User: The target is a DUF982 domain-containing protein.

Target sequence: MNTPWTKPVVISIGDPPVETAIETTQGAAWAMIEDWPVEDGTALDRALTVCAAVDAGKSKPEDARKAFVEAAKEAHILVRA

Starting binder: SNIQVIEIQIKELRIKVEYDPNREILWVFTAIKGEEFVLQKEWGPNPKGRVRFYRFKRYLGQLAKFYGVPLITRTV

This is the structural model for those sequences.
Amino acid sequence: MNTPWTKPVVISIGDPPVETAIETTQGAAWAMIEDWPVEDGTALDRALTVCAAVDAGKSKPEDARKAFVEAAKEAHILVRA
Amino acid sequence: SNIQVIEIQIKELRIKVEYDPNREILWVFTAIKGEEFVLQKEWGPNPKGRVRFYRFKRYLGQLAKFYGVPLITRTV
């Protein structure tokens, strides 16, 4: 279930921030675990849950992409989707 | 001691995450069932370690729920 999304999501993340293209559910989960700039958030929690559901075969990879875009908006780091 | 440990097994894959709050070091180990753990990732020392551990715990908790397996937690 690590199929690339049909379109990457570009976020600005890290210290210093660097534009990073996220192409997979697994990549999104790692970004949210490792370097997310906000500690907590409703969209972040949902995106982590959907990423886990995709890993378990319970949701489609595009569902994780949509949730990740909302988490990136919440954190004010979305560059383009 | 106070090293925090979480562990989950999904099918043949075991994942163990250890966090030392005093040194602010987080380790991620994996193993195939019946084999020894292999260190996959070490973060820190870094003050973000606690937040990373918490996010890992929440993510693995959701996986445990979806797979119907327990999430084992302990302090060592």
């Amino acid at each position: 279930m690590n199929t690339p999304w049909t379109k990457p999501v570009v976020i600005s993340i890290g210290d210093p921030p660097v534009e990073t293209a996220i192409e997979t559910t697994q990549g999104a989960a790692w970004a949210m675990i490792e370097d997310w700039p906000v500690e907590d958030g409703t969209a972040l929690d949902r995106a982590l849950t959907v990423c886990a559901a995709v890993d378990a075969g319970k949701s489609k990879p595009e569902d994780a992409r949509k949730a990740f875009v909302e988490a990136a908006k919440e954190a004010h780091i979305l560059v383009r989707a | 001691s106070n090293i925090q440990v979480i562990e989950i097994q999904i099918k043949e894959l075991r994942i163990k995450v250890e966090y030392d709050p005093n040194r602010e070091i987080l380790w991620v180990f994996t193993a195939i069932k019946g084999e020894e753990f292999v260190l996959q990732k070490e973060w820190g020392p870094n003050p973000k370690g606690r937040v990373r551990f918490y996010r890992f715990k929440r993510y693995l908790g959701q996986l445990a729920k979806f797979y119907g397996v327990p999430l084992i937690t302990r302090t060592v």

Advisor: All structures and substitution effects here are inferred from computational predictions, not measured.

User: What does R55→P do in the binder's helix?

Advisor: R55 hydrogen-bonds to the target backbone at M32, I33, W36 and V38, and rests against I33. With proline, predicted affinity falls, so the starting binder remains the template. P55 only grazes the target, and binder R52 loses its salt bridge to target D35. Proline cannot donate arginine's hydrogen bonds and may also strain the helix.

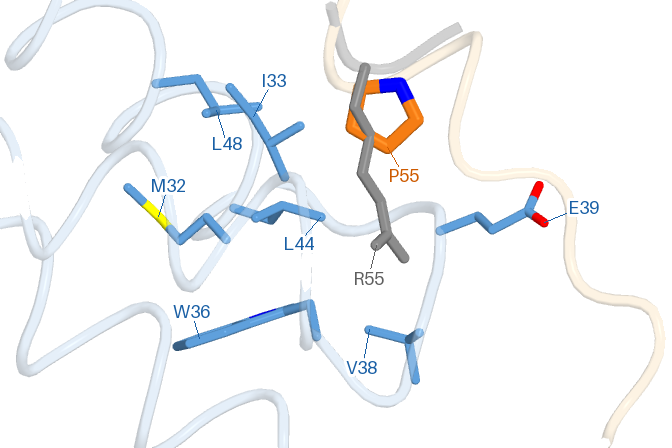
R55→P near target M32, I33, W36 and V38, with the old side chain gray, the new one orange and target residues blue. These views use one predicted model apiece and draw its polar contacts as dashes; the text follows the consensus of the predictions, so the two can differ.

User: And R55→E?

Advisor: This puts an acid in place of the arginine that binds the target backbone. The modelled interface deteriorates severely, and no reliable binding pose emerges. Glutamate probably fails because it offers no donors to the backbone carbonyls and brings negative charge near target D35 and E39.

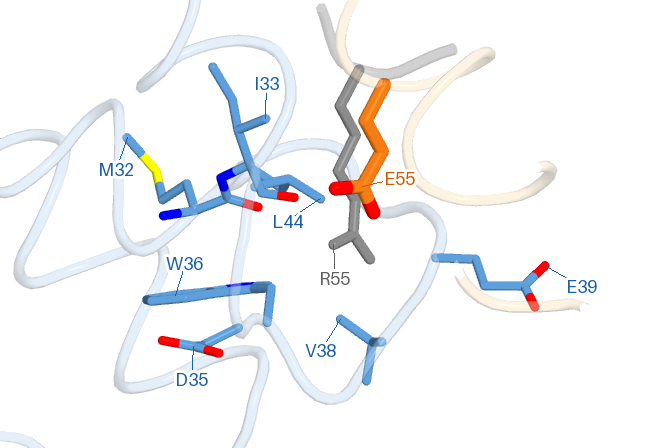
R55→E with target M32, I33, D35, W36, V38 and E39.

User: What about F56→S/Y67→F, both in the helix?

Advisor: Binder F56 lies against target W30 and I33, while Y67 touches target A56 and hydrogen-bonds to the backbone of D55. This mutant is predicted to bind more weakly. S56 hardly reaches its neighbours, and F67 contacts D55 and A56 without the hydrogen bond. Lost hydrophobic packing, the missing hydroxyl or both could be responsible.

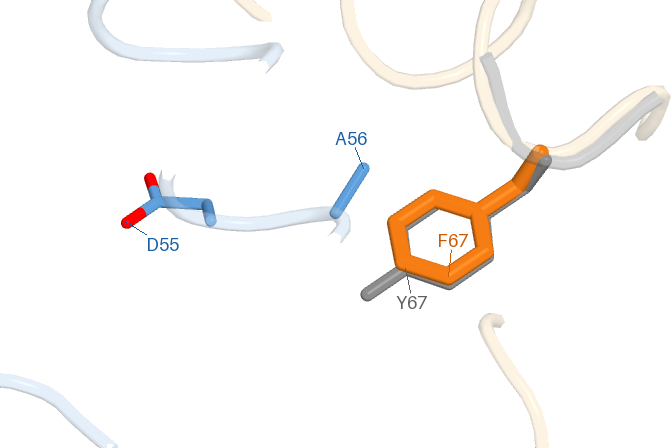
Y67→F beside target D55 and A56.

User: How does F66→L fare?

Advisor: Near the end of the binder's helix, F66 covers target T49, A52, A53, A56 and K58. Leucine is expected to reduce affinity. It keeps all those contacts except T49, so its shorter reach may be the cost in this template.

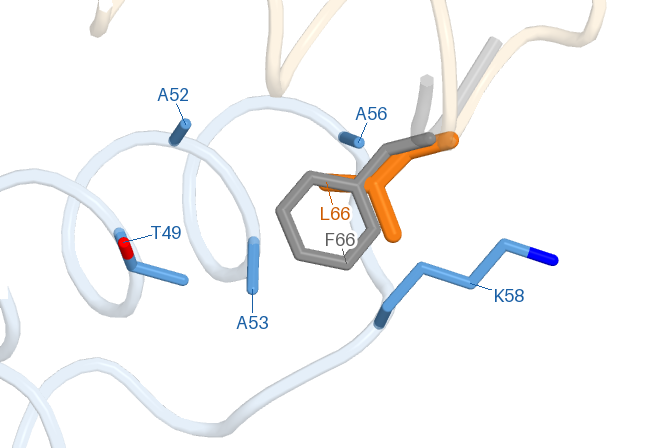
F66→L against target T49, A52, A53, A56 and K58.

User: What happens with Y59→F?

Advisor: Y59, midway along the binder's helix, sits among target A29, I33, C51 and A52. Predicted affinity rises sharply, and this mutant becomes the template. F59 keeps those contacts and adds target L48, while binder Y67 gains packing and another hydrogen bond with target D55. The pocket is largely nonpolar, so the likely benefit is no longer having to bury a polar hydroxyl there.

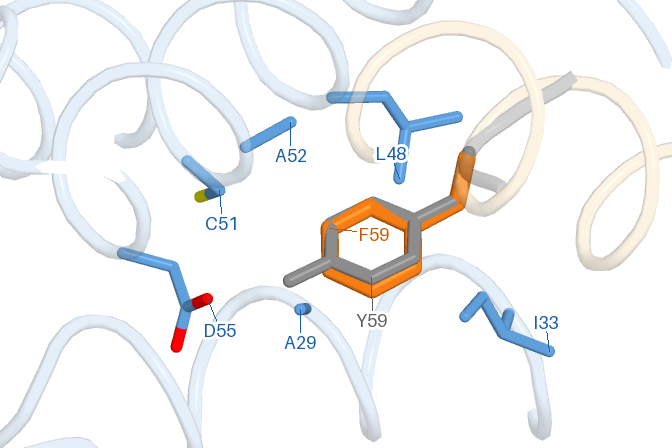
Y59→F among target A29, I33, L48, C51 and A52.

User: And its neighbour, R58→F?

Advisor: Binder R58 forms a salt bridge with target D45 in the starting design, but only brushes it in the current template. The modelled interface improves, and F58 is carried forward. The ring lies against target D45 and L48, plausibly trading a marginal charge interaction for an extension of the hydrophobic patch around binder F59.

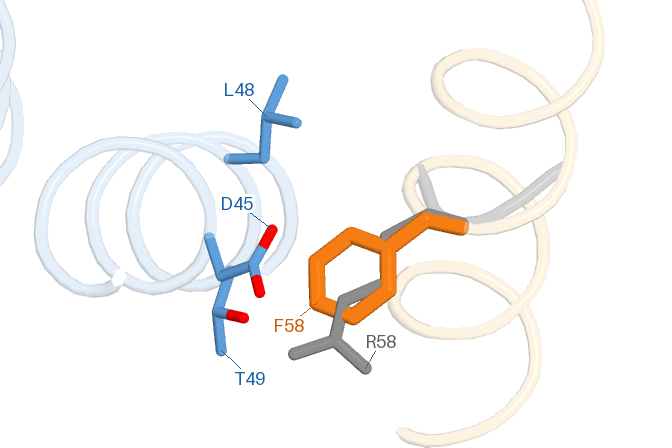
R58→F near target D45, L48 and T49.

User: What does Q62→V/F66→L do?

Advisor: On the binder's helix, Q62 touches target T49, and F66 now contacts target T49, A52, A53 and K58. Predicted affinity falls, and the template stays. V62 meets T49 and A52, while L66 gives up T49 and K58 for target A56. Binder Y67 also loses its packing against target D55. The earlier leucine result makes position 66 a suspect, but valine's share is not isolated.

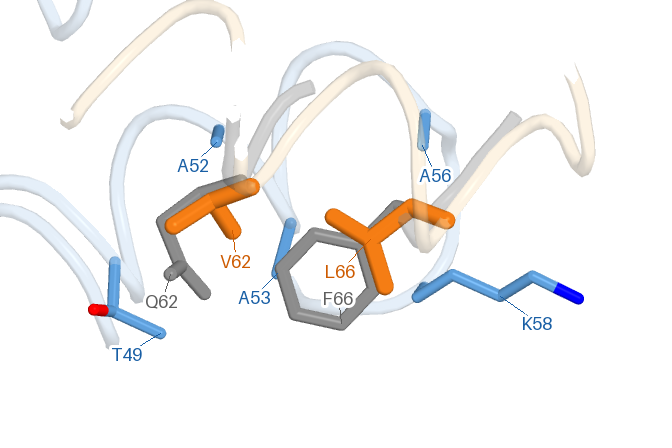
Q62→V/F66→L with target T49, A52, A53, A56 and K58.

User: What about Q62→K alone?

Advisor: Binder Q62 has target T49 as its partner. Predicted affinity is essentially unchanged, so the template keeps glutamine. Lysine also leans on T49, probably because its aliphatic stem can do the same job. A salt bridge appears between binder R50 and target E39 without evident benefit.

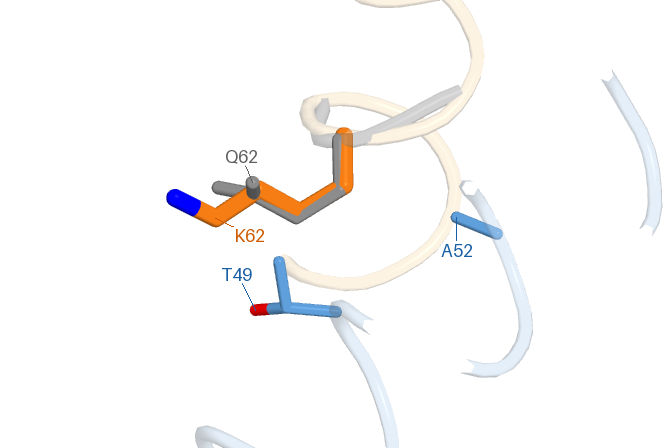
Q62→K beside target T49 and A52.

User: And F59→L?

Advisor: Binder F59 occupies the pocket formed by target A29, I33, L48, C51 and A52. The mutant is predicted to bind about as tightly, and F59 stays. Leucine retains only A52, while binder W43 gains contact with target I33 and binder K48 pairs with target D35. These gains may compensate. The result also suggests that being nonpolar matters more here than being aromatic.

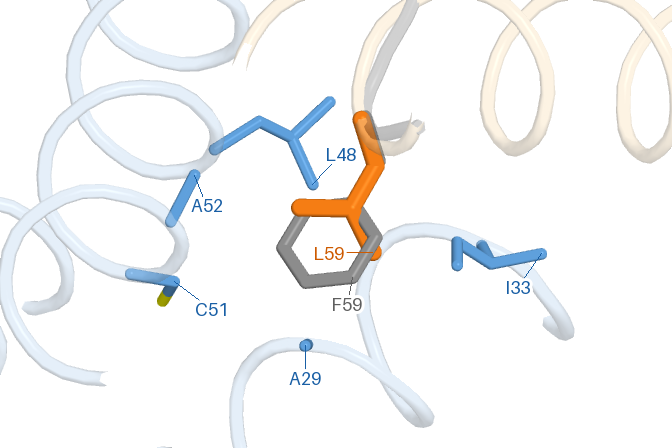
F59→L among target A29, I33, L48, C51 and A52.

User: How does F66→L/P70→K compare?

Advisor: Binder F66 spans target T49, A52, A53 and K58, whereas P70, in a binder loop, has no lasting target contact. The pair is expected to reduce affinity and is set aside. K70 finds no steady partner either. L66 again exchanges T49 and K58 for A56, and binder Y67 stops packing against target D55. That may explain the decline, though an indirect effect of the loop change cannot be excluded.

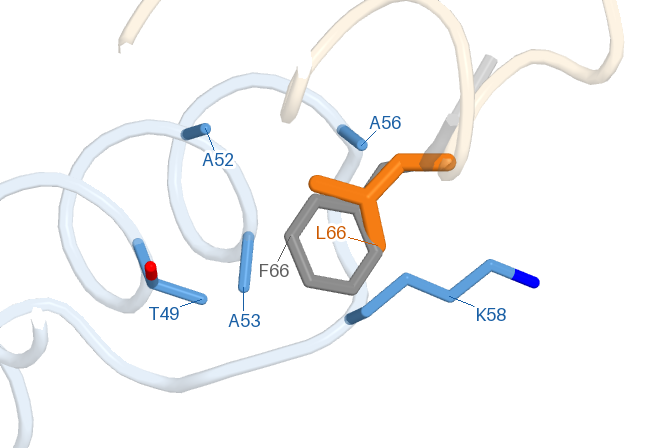
F66→L near target T49, A52, A53, A56 and K58.

User: What happens with Y54→I/R55→I?

Advisor: In the binder's helix, Y54 makes no consistent target contact, while R55 bonds to the backbone of target M32, W36 and V38 and touches I33 and W36. Predicted affinity falls steeply, and the binder cannot be placed with confidence. Isoleucine's side chain cannot supply those hydrogen bonds, which fits the other R55 results, although I54 may contribute too.

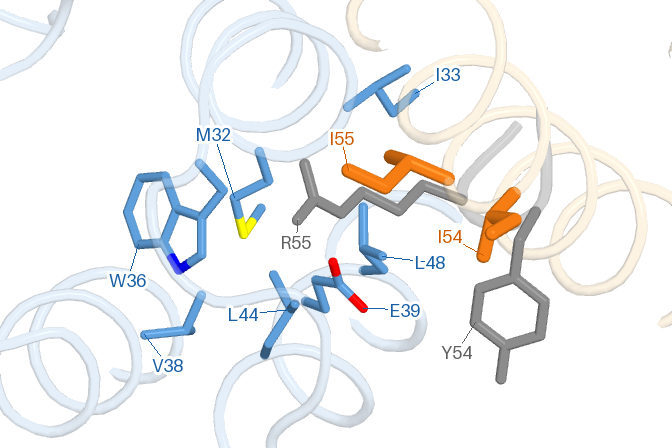
Y54→I/R55→I laid onto the template's pose, near target M32, I33, W36 and V38.

User: And V28→L/Y54→K?

Advisor: Neither V28, on the binder's third strand, nor Y54 steadily touches the target. This mutant is predicted to bind more tightly and becomes the template. L28 reaches target W30, and K54 forms salt bridges with target E39 and D40. Binder K48 and R50 pair with target D35 and E39 respectively, and binder Q62 hydrogen-bonds to target T49. Both added packing and complementary charge plausibly help, but their effects cannot be separated.

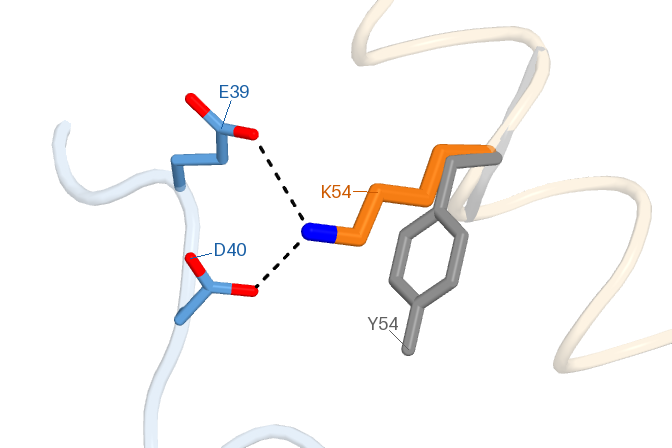
Y54→K beside target E39 and D40.

User: What does Q62→M do?

Advisor: Binder Q62 now both touches and hydrogen-bonds to target T49. The modelled interface is about as good with methionine, so the template is unchanged. M62 keeps the packing without the hydrogen bond, suggesting that this bond adds little.

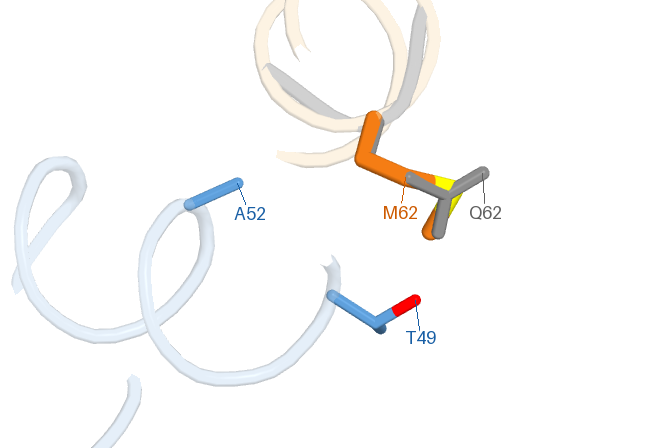
Q62→M beside target T49 and A52.

User: What about K41→A/R55→E?

Advisor: K41, on the binder's fourth strand, forms a salt bridge with target E34, and R55 holds the target backbone at M32, W36 and V38. The modelled interface deteriorates. A41 loses contact, while E55 touches target L48 and sits near the like-charged D40. Binder K48 and R52 lose their bridges to target D35, and R52 its backbone bond to E34. Given its earlier result, R55→E is the likely main cause, and the value of K41 remains uncertain.

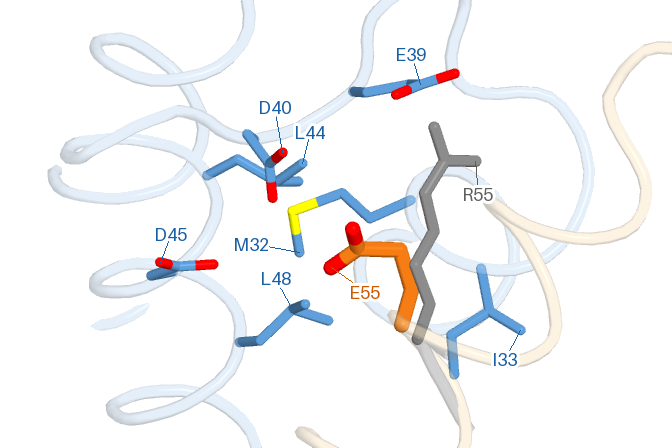
R55→E with target M32, I33, E39, D40 and L48.

User: How does F66→L fare on this template?

Advisor: Binder F66 still covers target T49, A52, A53 and K58. Here predicted affinity holds roughly level, and F66 is retained. L66 contacts target A52, A53 and A56, while binder Q62 loses its hydrogen bond and Y67 its packing on target D55. The contacts do not explain why leucine is tolerated here when it was not before.

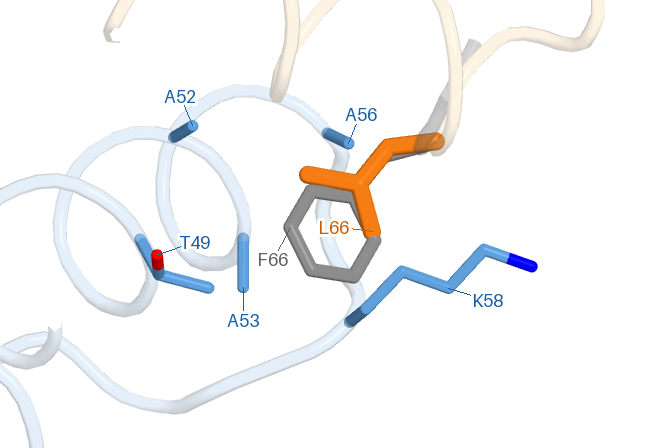
F66→L alongside target T49, A52, A53, A56 and K58.

User: And L28→E/R55→K?

Advisor: Binder L28 rests on target W30, and R55 bonds to the backbone of target M32, W36 and V38. The mutant is predicted to bind more weakly and is not kept. E28 scarcely meets W30. K55 bonds to M32 and V38 and touches target I33 and E39, but misses W36. Lysine may be unable to match the spread of arginine's donors, though the lost strand packing could matter as well.

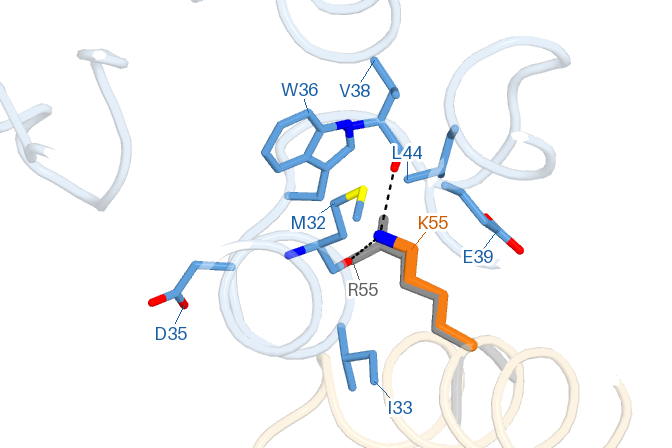
R55→K near target M32, I33, W36, V38 and E39.

User: Which design ranks best overall?

Advisor: It is V28→L/Y54→K/R58→F/Y59→F, which has a confidently modelled interface and is predicted to bind far more tightly than the start.

Its sequence: SNIQVIEIQIKELRIKVEYDPNREILWLFTAIKGEEFVLQKEWGPNPKGRVRFKRFKFFLGQLAKFYGVPLITRTV

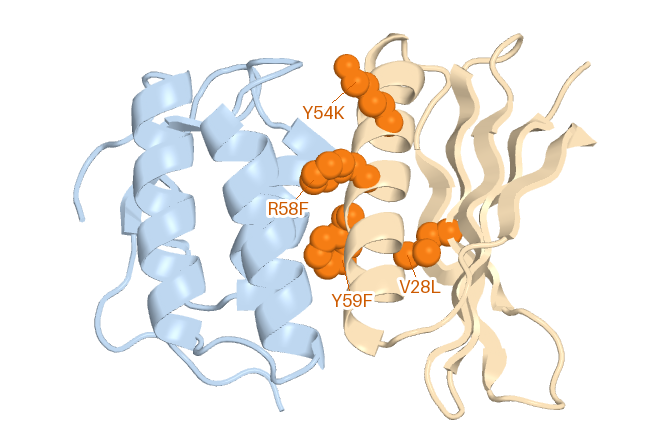
The whole final complex, with the target pale blue, the binder pale orange and side chains that differ from the start as orange spheres.

User: What does this target want from a binder?

Advisor: The predictions favor arginine at binder position 55, donating hydrogen bonds to the target backbone at M32, W36 and V38. Around it, they favor positive side chains, with binder K48, R50, R52 and K54 facing target D35, E39 and D40.

They also favor a nonpolar face. Phenylalanine or leucine at binder position 59 suits the pocket by target A52, and binder F58 extends the packing to target L48. Binder L28, W43 and F56 gather around target W30, and binder Y67 hydrogen-bonds to target D55, though none of these is tested alone. Phenylalanine is the safer choice at binder position 66, while position 62 accepts glutamine, lysine or methionine.

The predictions argue against replacing binder R55, particularly with an acid, against putting a tyrosine hydroxyl at position 59, and against removing the F56 ring and Y67 hydroxyl together.